Biochemist: The target is a transcriptional regulator from Bacteroidota, possibly just one domain of it. Its sequence is: MGGESISQENLTGNTGIEKGYHCPGHDTLKLLAAKWNPLIFRMVYERPVRFSEMLRKLPGSNRQSLAVALKELEHAGMLHRVTVKLKPLHVEYTLTEKGSAMIEVYRQVYKADKLDKNAS

The starting antibody Fv has a heavy chain, HC, and a light chain, LC: VH: EVQLVESGGGLVQPGRSLRLSCTTSGFTFGRFTLSWFRQAPGKGLEWVGFIRGRSKGGTAEYAAFVKGRFTISRDDSRSIAYLQMTSLKPEDTAVYYCSRYSVFEGSYAYWGQGTLVTVSS VL: DILMTQTPLSLSVTPGQPASISCKSSQSLVKSIGSTSLYWYLQKPGQSPQLLIYEALYRASGVPERFSGSGSGTDFTLKIRRVEAEDVGVYYCMQKYQTSLTFGQGTKVEIK

Backbone model:
Amino acid sequence: MGGESISQENLTGNTGIEKGYHCPGHDTLKLLAAKWNPLIFRMVYERPVRFSEMLRKLPGSNRQSLAVALKELEHAGMLHRVTVKLKPLHVEYTLTEKGSAMIEVYRQVYKADKLDKNAS
Amino acid sequence: EVQLVESGGGLVQPGRSLRLSCTTSGFTFGRFTLSWFRQAPGKGLEWVGFIRGRSKGGTAEYAAFVKGRFTISRDDSRSIAYLQMTSLKPEDTAVYYCSRYSVFEGSYAYWGQGTLVTVSS
Amino acid sequence: DILMTQTPLSLSVTPGQPASISCKSSQSLVKSIGSTSLYWYLQKPGQSPQLLIYEALYRASGVPERFSGSGSGTDFTLKIRRVEAEDVGVYYCMQKYQTSLTFGQGTKVEIK
Repeated sequence: MGGESISQENLTGNTGIEKGYHCPGHDTLKLLAAKWNPLIFRMVYERPVRFSEMLRKLPGSNRQSLAVALKELEHAGMLHRVTVKLKPLHVEYTLTEKGSAMIEVYRQVYKADKLDKNAS
Repeated sequence: EVQLVESGGGLVQPGRSLRLSCTTSGFTFGRFTLSWFRQAPGKGLEWVGFIRGRSKGGTAEYAAFVKGRFTISRDDSRSIAYLQMTSLKPEDTAVYYCSRYSVFEGSYAYWGQGTLVTVSS
Repeated sequence: DILMTQTPLSLSVTPGQPASISCKSSQSLVKSIGSTSLYWYLQKPGQSPQLLIYEALYRASGVPERFSGSGSGTDFTLKIRRVEAEDVGVYYCMQKYQTSLTFGQGTKVEIK
């Protein structure tokens, strides 16, 4: 009888102590929380954005770490990398439909975070 | 950077027509809802109407006082919104503002400088 | 249309003192999931309106912490903990509960 149980360790050979393993959307939440990703989404939602503009606007970023972040977002289907022209090379990033859907997730997080700031 | 610039205001006689333009830059125009607001000299703010972004059908809605006289349209290829006003009355005298919606704040957060329309004989 | 009533219509405040502006709506502005479609705008002399408070409670980007919004249902308040000279202008509440947006009459805030 093949089946999964919330309390059993039969899912992947794991013990029941790996609670995050059973959380729907866990990988997406981790991606959305990565260091620059909230700011990347905020910029790209407004309009298509070049790599060099993001690098300039994200304090403490460097080319390697930003390139990794954008590649991860593209691989996850959140961004399109679009070649606007070849000479000189002009590449921009835009939100996919899936990426655009994540804006509401960020919006709700920002609202919830601000509830504690109404004291005084 | 997000910019909105209204133009086309001026002095016009009652009963005549005037078209205002809202020229925009710095954002993907077709994604966003834009509103027209107005403010008569020395008076408060009043909503005129809005036009939805293309992803939400591109349709317009109007304040009750406006129906039948004003038409809001958009030209996504030029990133321009329009307010076509007809049958103008002296009470339409106001500064007209174009404003863009902000999804993060759930309201109109980006405003142009306004353009003055004076309806007088 | 939803009627928005502000009081007072004019307010003269000594710098460093608190200010409080009331806005009442003719019907509840609370949406089904609990959010409130009430917004506060400031129009400084000679400027376009700027968003201060969204959804009754939350400061817009760049708005100083001395501004706070409160209220639910039909009664709303904007407070300035310590008024500064740059806070002069006309404050408007606005509802976005209906498609037809409406503003309060405005509250003119002056120093002294």

Where does it sit?

Structural biologist: On a largely helical surface rich in arginine and lysine, next to a loop carrying target E46. The HC meets that loop and the neighboring helices, while the LC lies over target R107, K111 and K114. Numbering runs sequentially along each chain rather than by an antibody scheme. All structures and outcomes here come from computation, not measurement.

Biochemist: Each step is compared with the best design so far, the reference. Is LC I33N predicted to be a poorer binder than the start?

Structural biologist: No, an equivalent one. Neither isoleucine nor asparagine at this CDR-L1 position makes a steady target contact, so the change in polarity probably goes unnoticed.

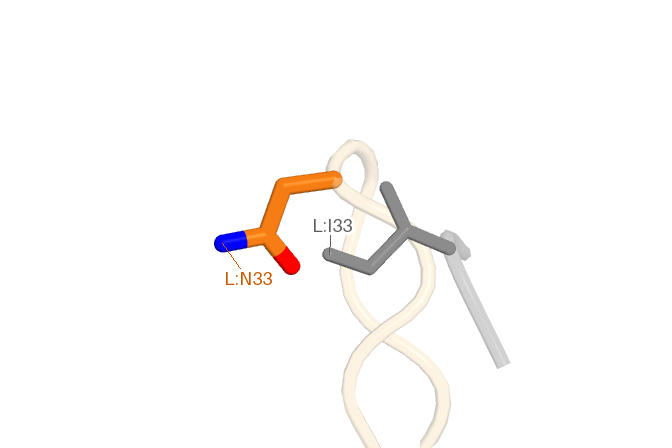
LC I33N, with no target residue near enough to draw; in close-ups the old side chain is gray, the new one orange and target residues blue. Each close-up shows one of several predicted models, with close polar atoms joined by dashes; the discussion ignores those that don't recur across predictions.

Biochemist: Would LC Y58F, in CDR-L2, lose grip?

Structural biologist: No, its predicted grip stays the same. Both rings rest against target K111, K114 and L115, which suggests the tyrosine hydroxyl adds little.

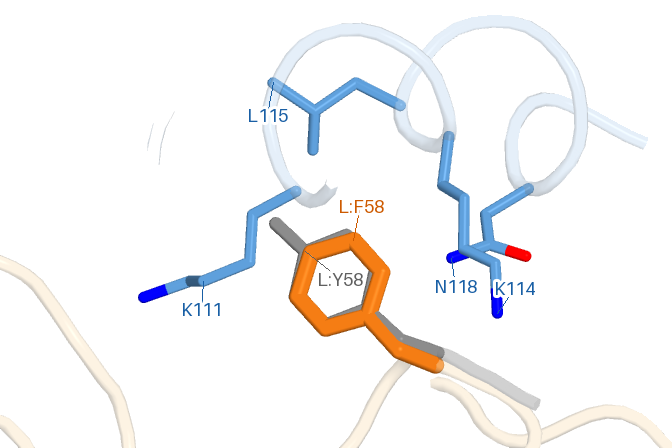
LC Y58F with target K111, K114, L115 and N118.

Biochemist: Does LC R59N, next door, strengthen or weaken binding?

Structural biologist: Neither; predicted binding is about level. The arginine residue makes a backbone hydrogen bond to target K114, and the asparagine has no lasting contact. That bond seems dispensable.

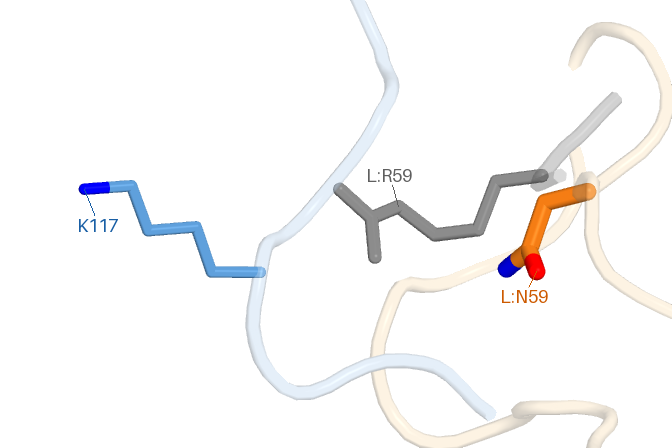
LC R59N with target K117.

Biochemist: Is HC F104W, in CDR-H3, a poorer binder?

Structural biologist: No, it is predicted to be comparable. Phenylalanine nestles against target R42, I103, R107 and Y110. Tryptophan keeps the first three and trades target Y110 for Y106, while HC R31 gains a hydrogen bond to target S100. There is apparently room for a larger ring, but no net benefit, so the start remains the reference.

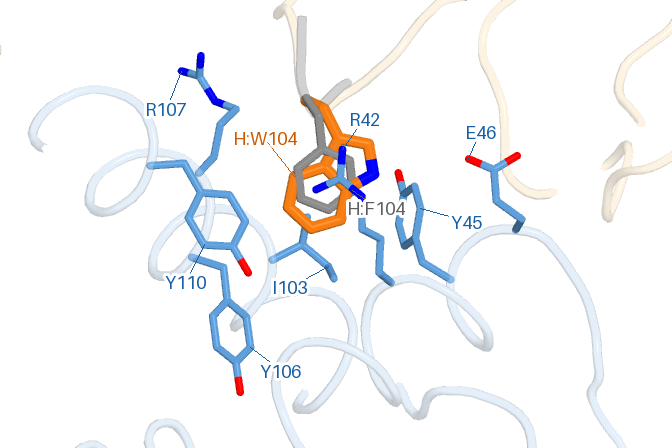
HC F104W with target R42, I103, Y106, R107 and Y110.

Biochemist: Would HC F104V lose grip?

Structural biologist: Yes, its predicted grip loosens greatly, and the antibody can no longer be placed with confidence. Valine is hydrophobic but short, and probably cannot span the surface that either ring covers. A broad aromatic face suits this patch because it can lie against both nonpolar side chains and arginines.

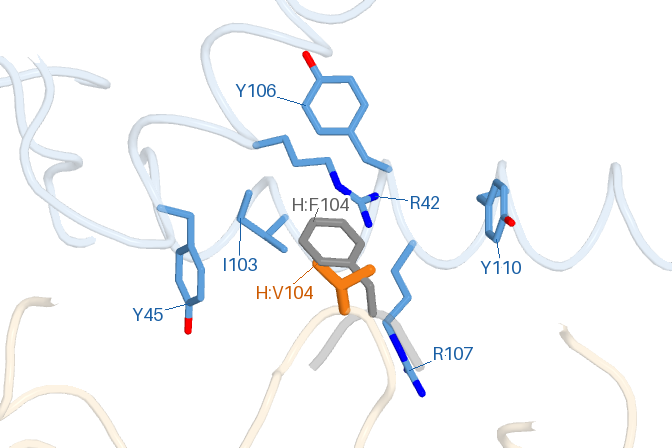
HC F104V with target R42, I103, R107 and Y110.

Biochemist: Does HC R100S, also in CDR-H3, strengthen or weaken binding?

Structural biologist: It is predicted to weaken it sharply. The arginine forms a salt bridge with target E46, and serine has neither the charge nor the reach to replace it. No reliable pose emerges, so it is an inference that this charge pair anchors the loop.

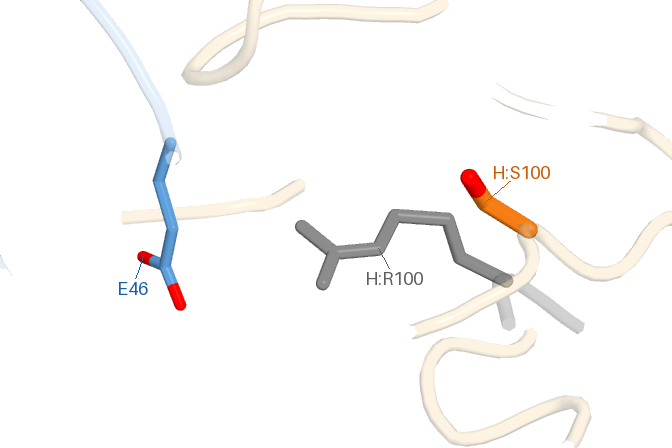
HC R100S with target E46.

Biochemist: Is HC V103I a poorer binder?

Structural biologist: No, the prediction is much the same. Like valine, isoleucine leans on target Y45 and makes a backbone hydrogen bond to target R107. The extra carbon finds no new partner.

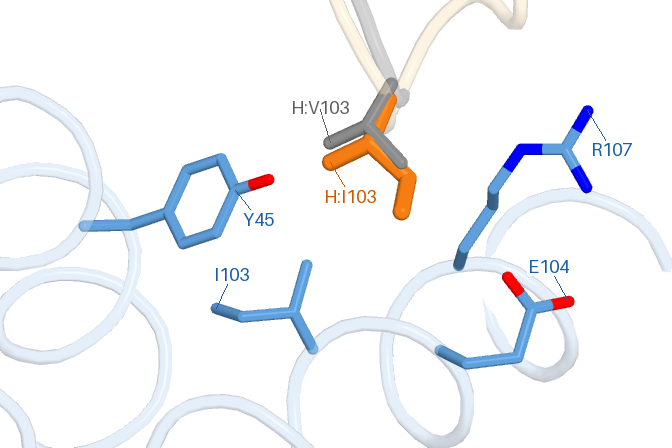
HC V103I with target Y45, I103, E104 and R107.

Biochemist: Would HC R31F, in CDR-H1, lose grip?

Structural biologist: Yes, its grip is expected to loosen, and its placement becomes uncertain. The arginine lies against target Y45 and hydrogen-bonds to its backbone. A phenylalanine side chain could offer packing but no hydrogen bond, which may explain the loss.

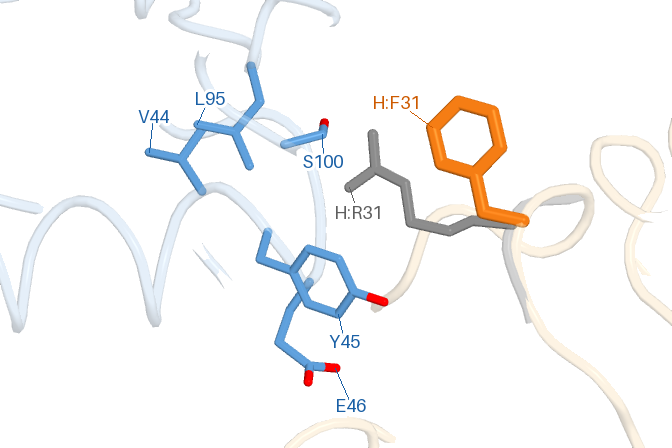
HC R31F, laid onto the earlier design's pose, with target V44, Y45, E46, L95 and S100.

Biochemist: Does HC V103R strengthen or weaken binding?

Structural biologist: It is predicted to strengthen it, and becomes the new reference. In place of valine's contacts with target Y45 and R107, the arginine packs against target I103, hydrogen-bonds to target S100 and makes a backbone hydrogen bond to target E46. Its length and polar tip plausibly offer what valine and isoleucine cannot.

The neighbors shift too. HC R31 leaves target Y45 for the backbone of target L95, HC R100 adds a hydrogen bond to the backbone of target E46, and HC V2 settles against target R47. HC T28 loses its backbone bond to target E46. The gain may belong to this whole rearrangement.

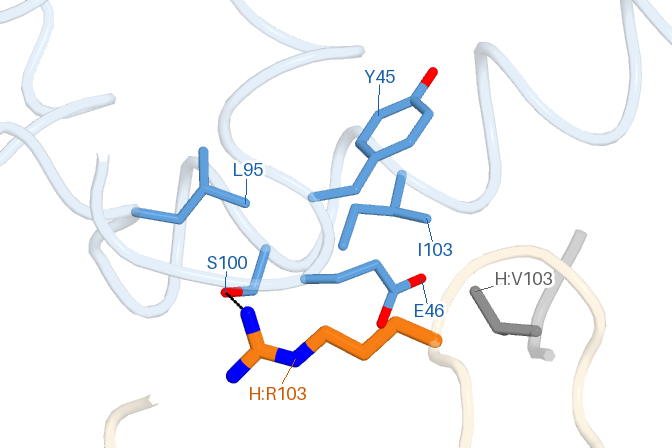
HC V103R with target Y45, E46, L95, S100 and I103.

Biochemist: Is LC Y54W, a framework swap, a poorer binder than that new reference?

Structural biologist: No, it is predicted to be a better one, and is carried forward along with HC V103R. The tyrosine only grazes target R107 and Y110, whereas tryptophan packs against both and against target K111. LC Y58 also gains contact with target Y110, though LC L57 loses a backbone hydrogen bond to target N118. The wider ring probably fills space along the helix, where arginine and lysine offer long carbon chains to rest on.

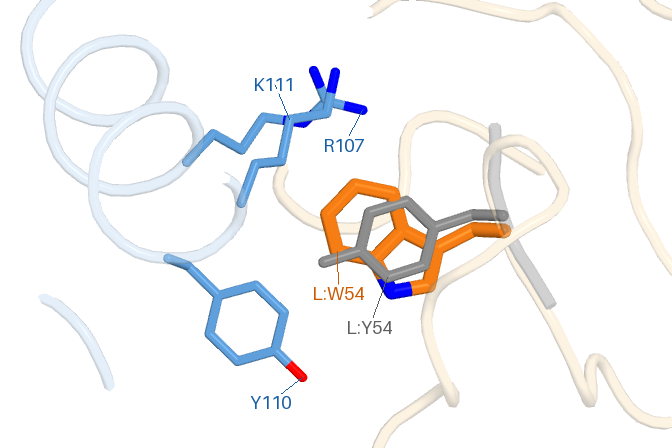
LC Y54W with target R107, Y110 and K111.

Biochemist: Would HC F32R, in CDR-H1, lose grip?

Structural biologist: Yes, its predicted grip loosens. By now the phenylalanine merely brushes target E46, while the arginine makes a salt bridge with it and a hydrogen bond to its backbone. HC R100 also packs against that glutamate, but HC R103 loses a hydrogen bond it has in the reference to the backbone of target Y45. The contacts don't clearly explain the decline, and they show that an added salt bridge is no guarantee of improvement.

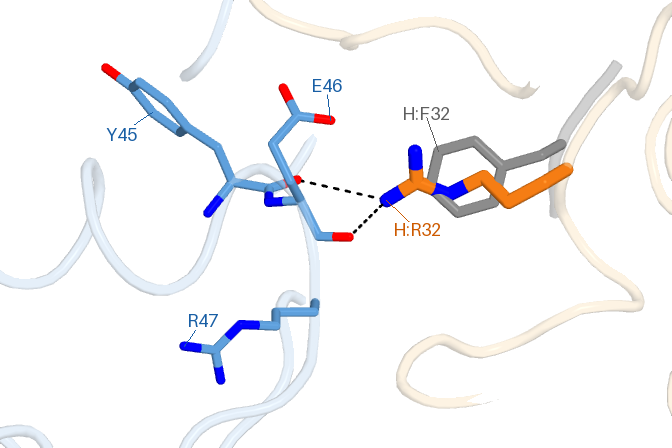
HC F32R with target Y45, E46 and R47.

Biochemist: With LC W54 now nearby, does LC Y58F strengthen or weaken binding?

Structural biologist: Neither; predicted binding again holds steady. Either ring covers target Y110, K111 and K114, and HC F32 moves into closer contact with target E46. The hydroxyl looks optional in both settings, and the reference keeps its tyrosine.

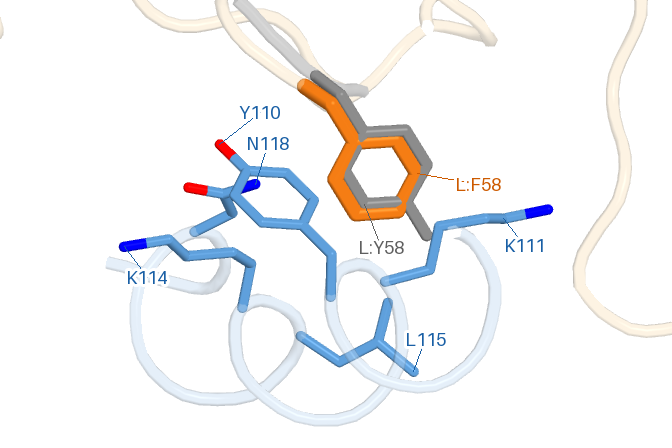
LC Y58F with target Y110, K111, K114, L115 and N118.

Biochemist: Is LC E55R, in CDR-L2, a poorer binder?

Structural biologist: Yes, a far poorer one in the prediction, with no trustworthy pose. The glutamate forms salt bridges with target R107 and K111. Reversing its charge would remove them and put a positive group beside positive partners. Both effects probably hurt, though this swap cannot separate them.

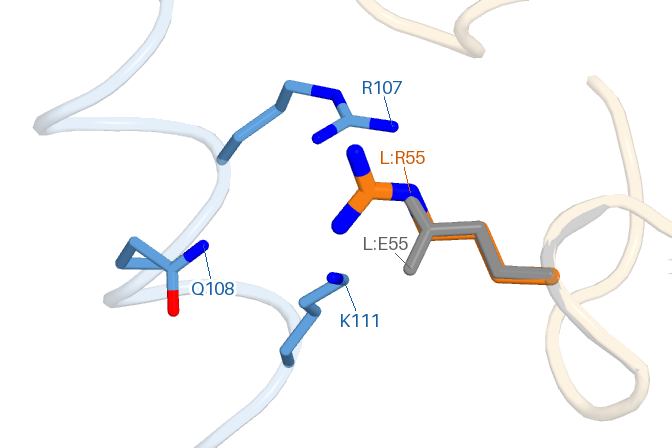
LC E55R, laid onto the earlier design's pose, with target R107, Q108 and K111.

Biochemist: Would HC Y110W, in CDR-H3, lose grip?

Structural biologist: No, its modelled grip is about unchanged. Both rings sit against target E46. Elsewhere, HC E105 no longer lies close to that like-charged residue, but LC W54 loses its packing on target R107. These changes may offset each other.

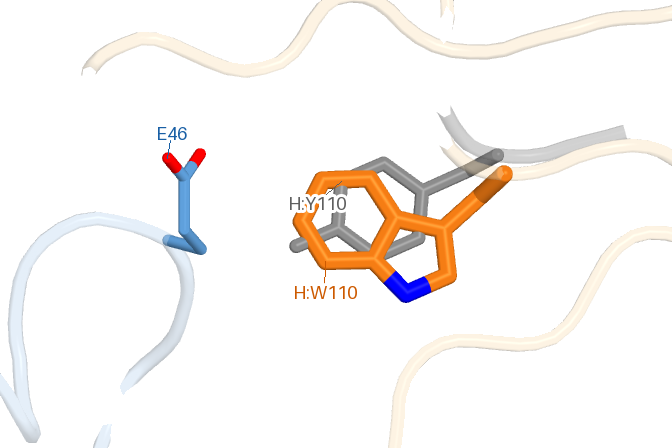
HC Y110W with target E46.

Biochemist: Does LC S35E, in CDR-L1, strengthen or weaken binding?

Structural biologist: Neither, according to the prediction. Serine only skims target K111, and glutamate does the same without forming a salt bridge. HC R100 gains packing on target E46, while LC W54 slips off target R107. Merely placing an opposite charge nearby seems insufficient.

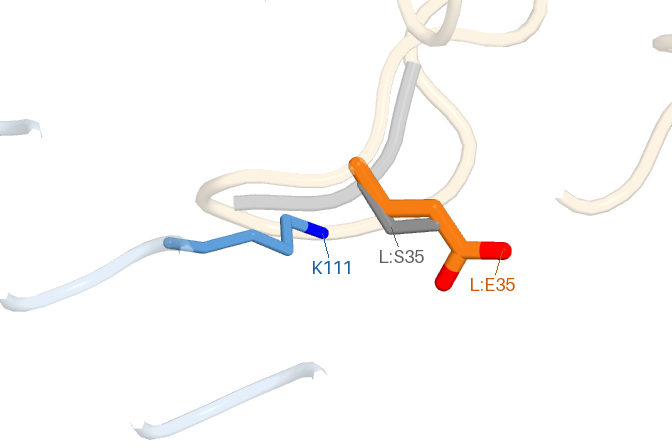
LC S35E with target K111.

Biochemist: Is HC F32N a poorer binder?

Structural biologist: Yes, it is predicted to be poorer. The phenylalanine's light touch on target E46 gives way to no steady contact, although HC F104 gains packing on target I103. So small a loss hardly explains the result. Since arginine also does worse here, the ring may help shape the antibody's own loops, but that is conjecture.

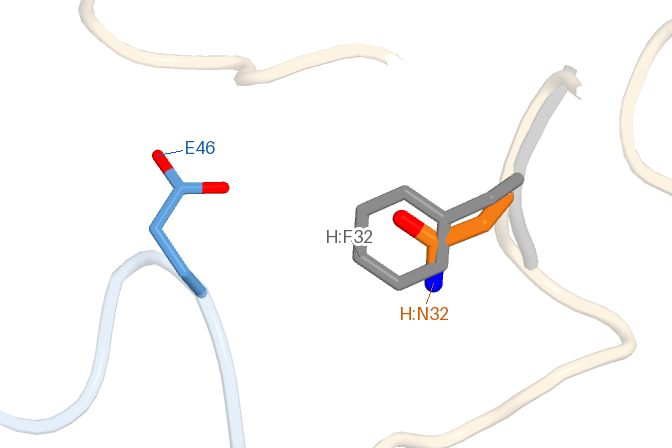
HC F32N with target E46.

Biochemist: Which design comes out best overall?

Structural biologist: The one carrying HC V103R + LC Y54W. It is predicted to bind far better than the start, with moderate confidence in the modelled interface. Its sequence is: VH: EVQLVESGGGLVQPGRSLRLSCTTSGFTFGRFTLSWFRQAPGKGLEWVGFIRGRSKGGTAEYAAFVKGRFTISRDDSRSIAYLQMTSLKPEDTAVYYCSRYSRFEGSYAYWGQGTLVTVSS VL: DILMTQTPLSLSVTPGQPASISCKSSQSLVKSIGSTSLYWYLQKPGQSPQLLIWEALYRASGVPERFSGSGSGTDFTLKIRRVEAEDVGVYYCMQKYQTSLTFGQGTKVEIK

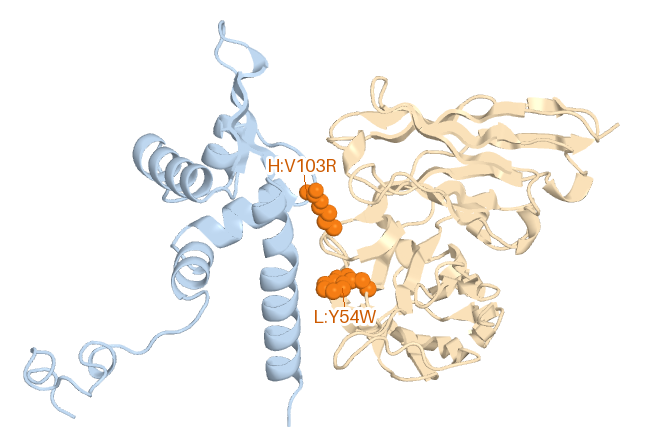
The whole final complex, with the target pale blue, the binder pale orange and side chains that differ from the start as orange spheres.

Biochemist: So what does this target want from a binder?

Structural biologist: The predictions favor matched charges on either side of an aromatic patch. HC R100 pairs with target E46, and LC E55 with target R107 and K111. Between them, HC 104 needs a large ring, phenylalanine or tryptophan; in the final design, HC F104 lies against target Y45, R107 and Y110.

They also favor arginine at HC 103, reaching target S100, I103 and the backbone of Y45, and tryptophan at LC 54, spread across target R107, Y110 and K111. Keep the hydrogen-bonding arginine at HC 31 and the phenylalanine at HC 32. Either tyrosine or phenylalanine serves at LC 58, and the swaps tried at LC 33, 35 and 59 and HC 110 make little difference.

The predictions argue against shrinking the ring at HC 104, removing the charge at HC 100, putting a positive charge at LC 55, or trading the ring at HC 32 for a polar side chain, even one that makes a salt bridge.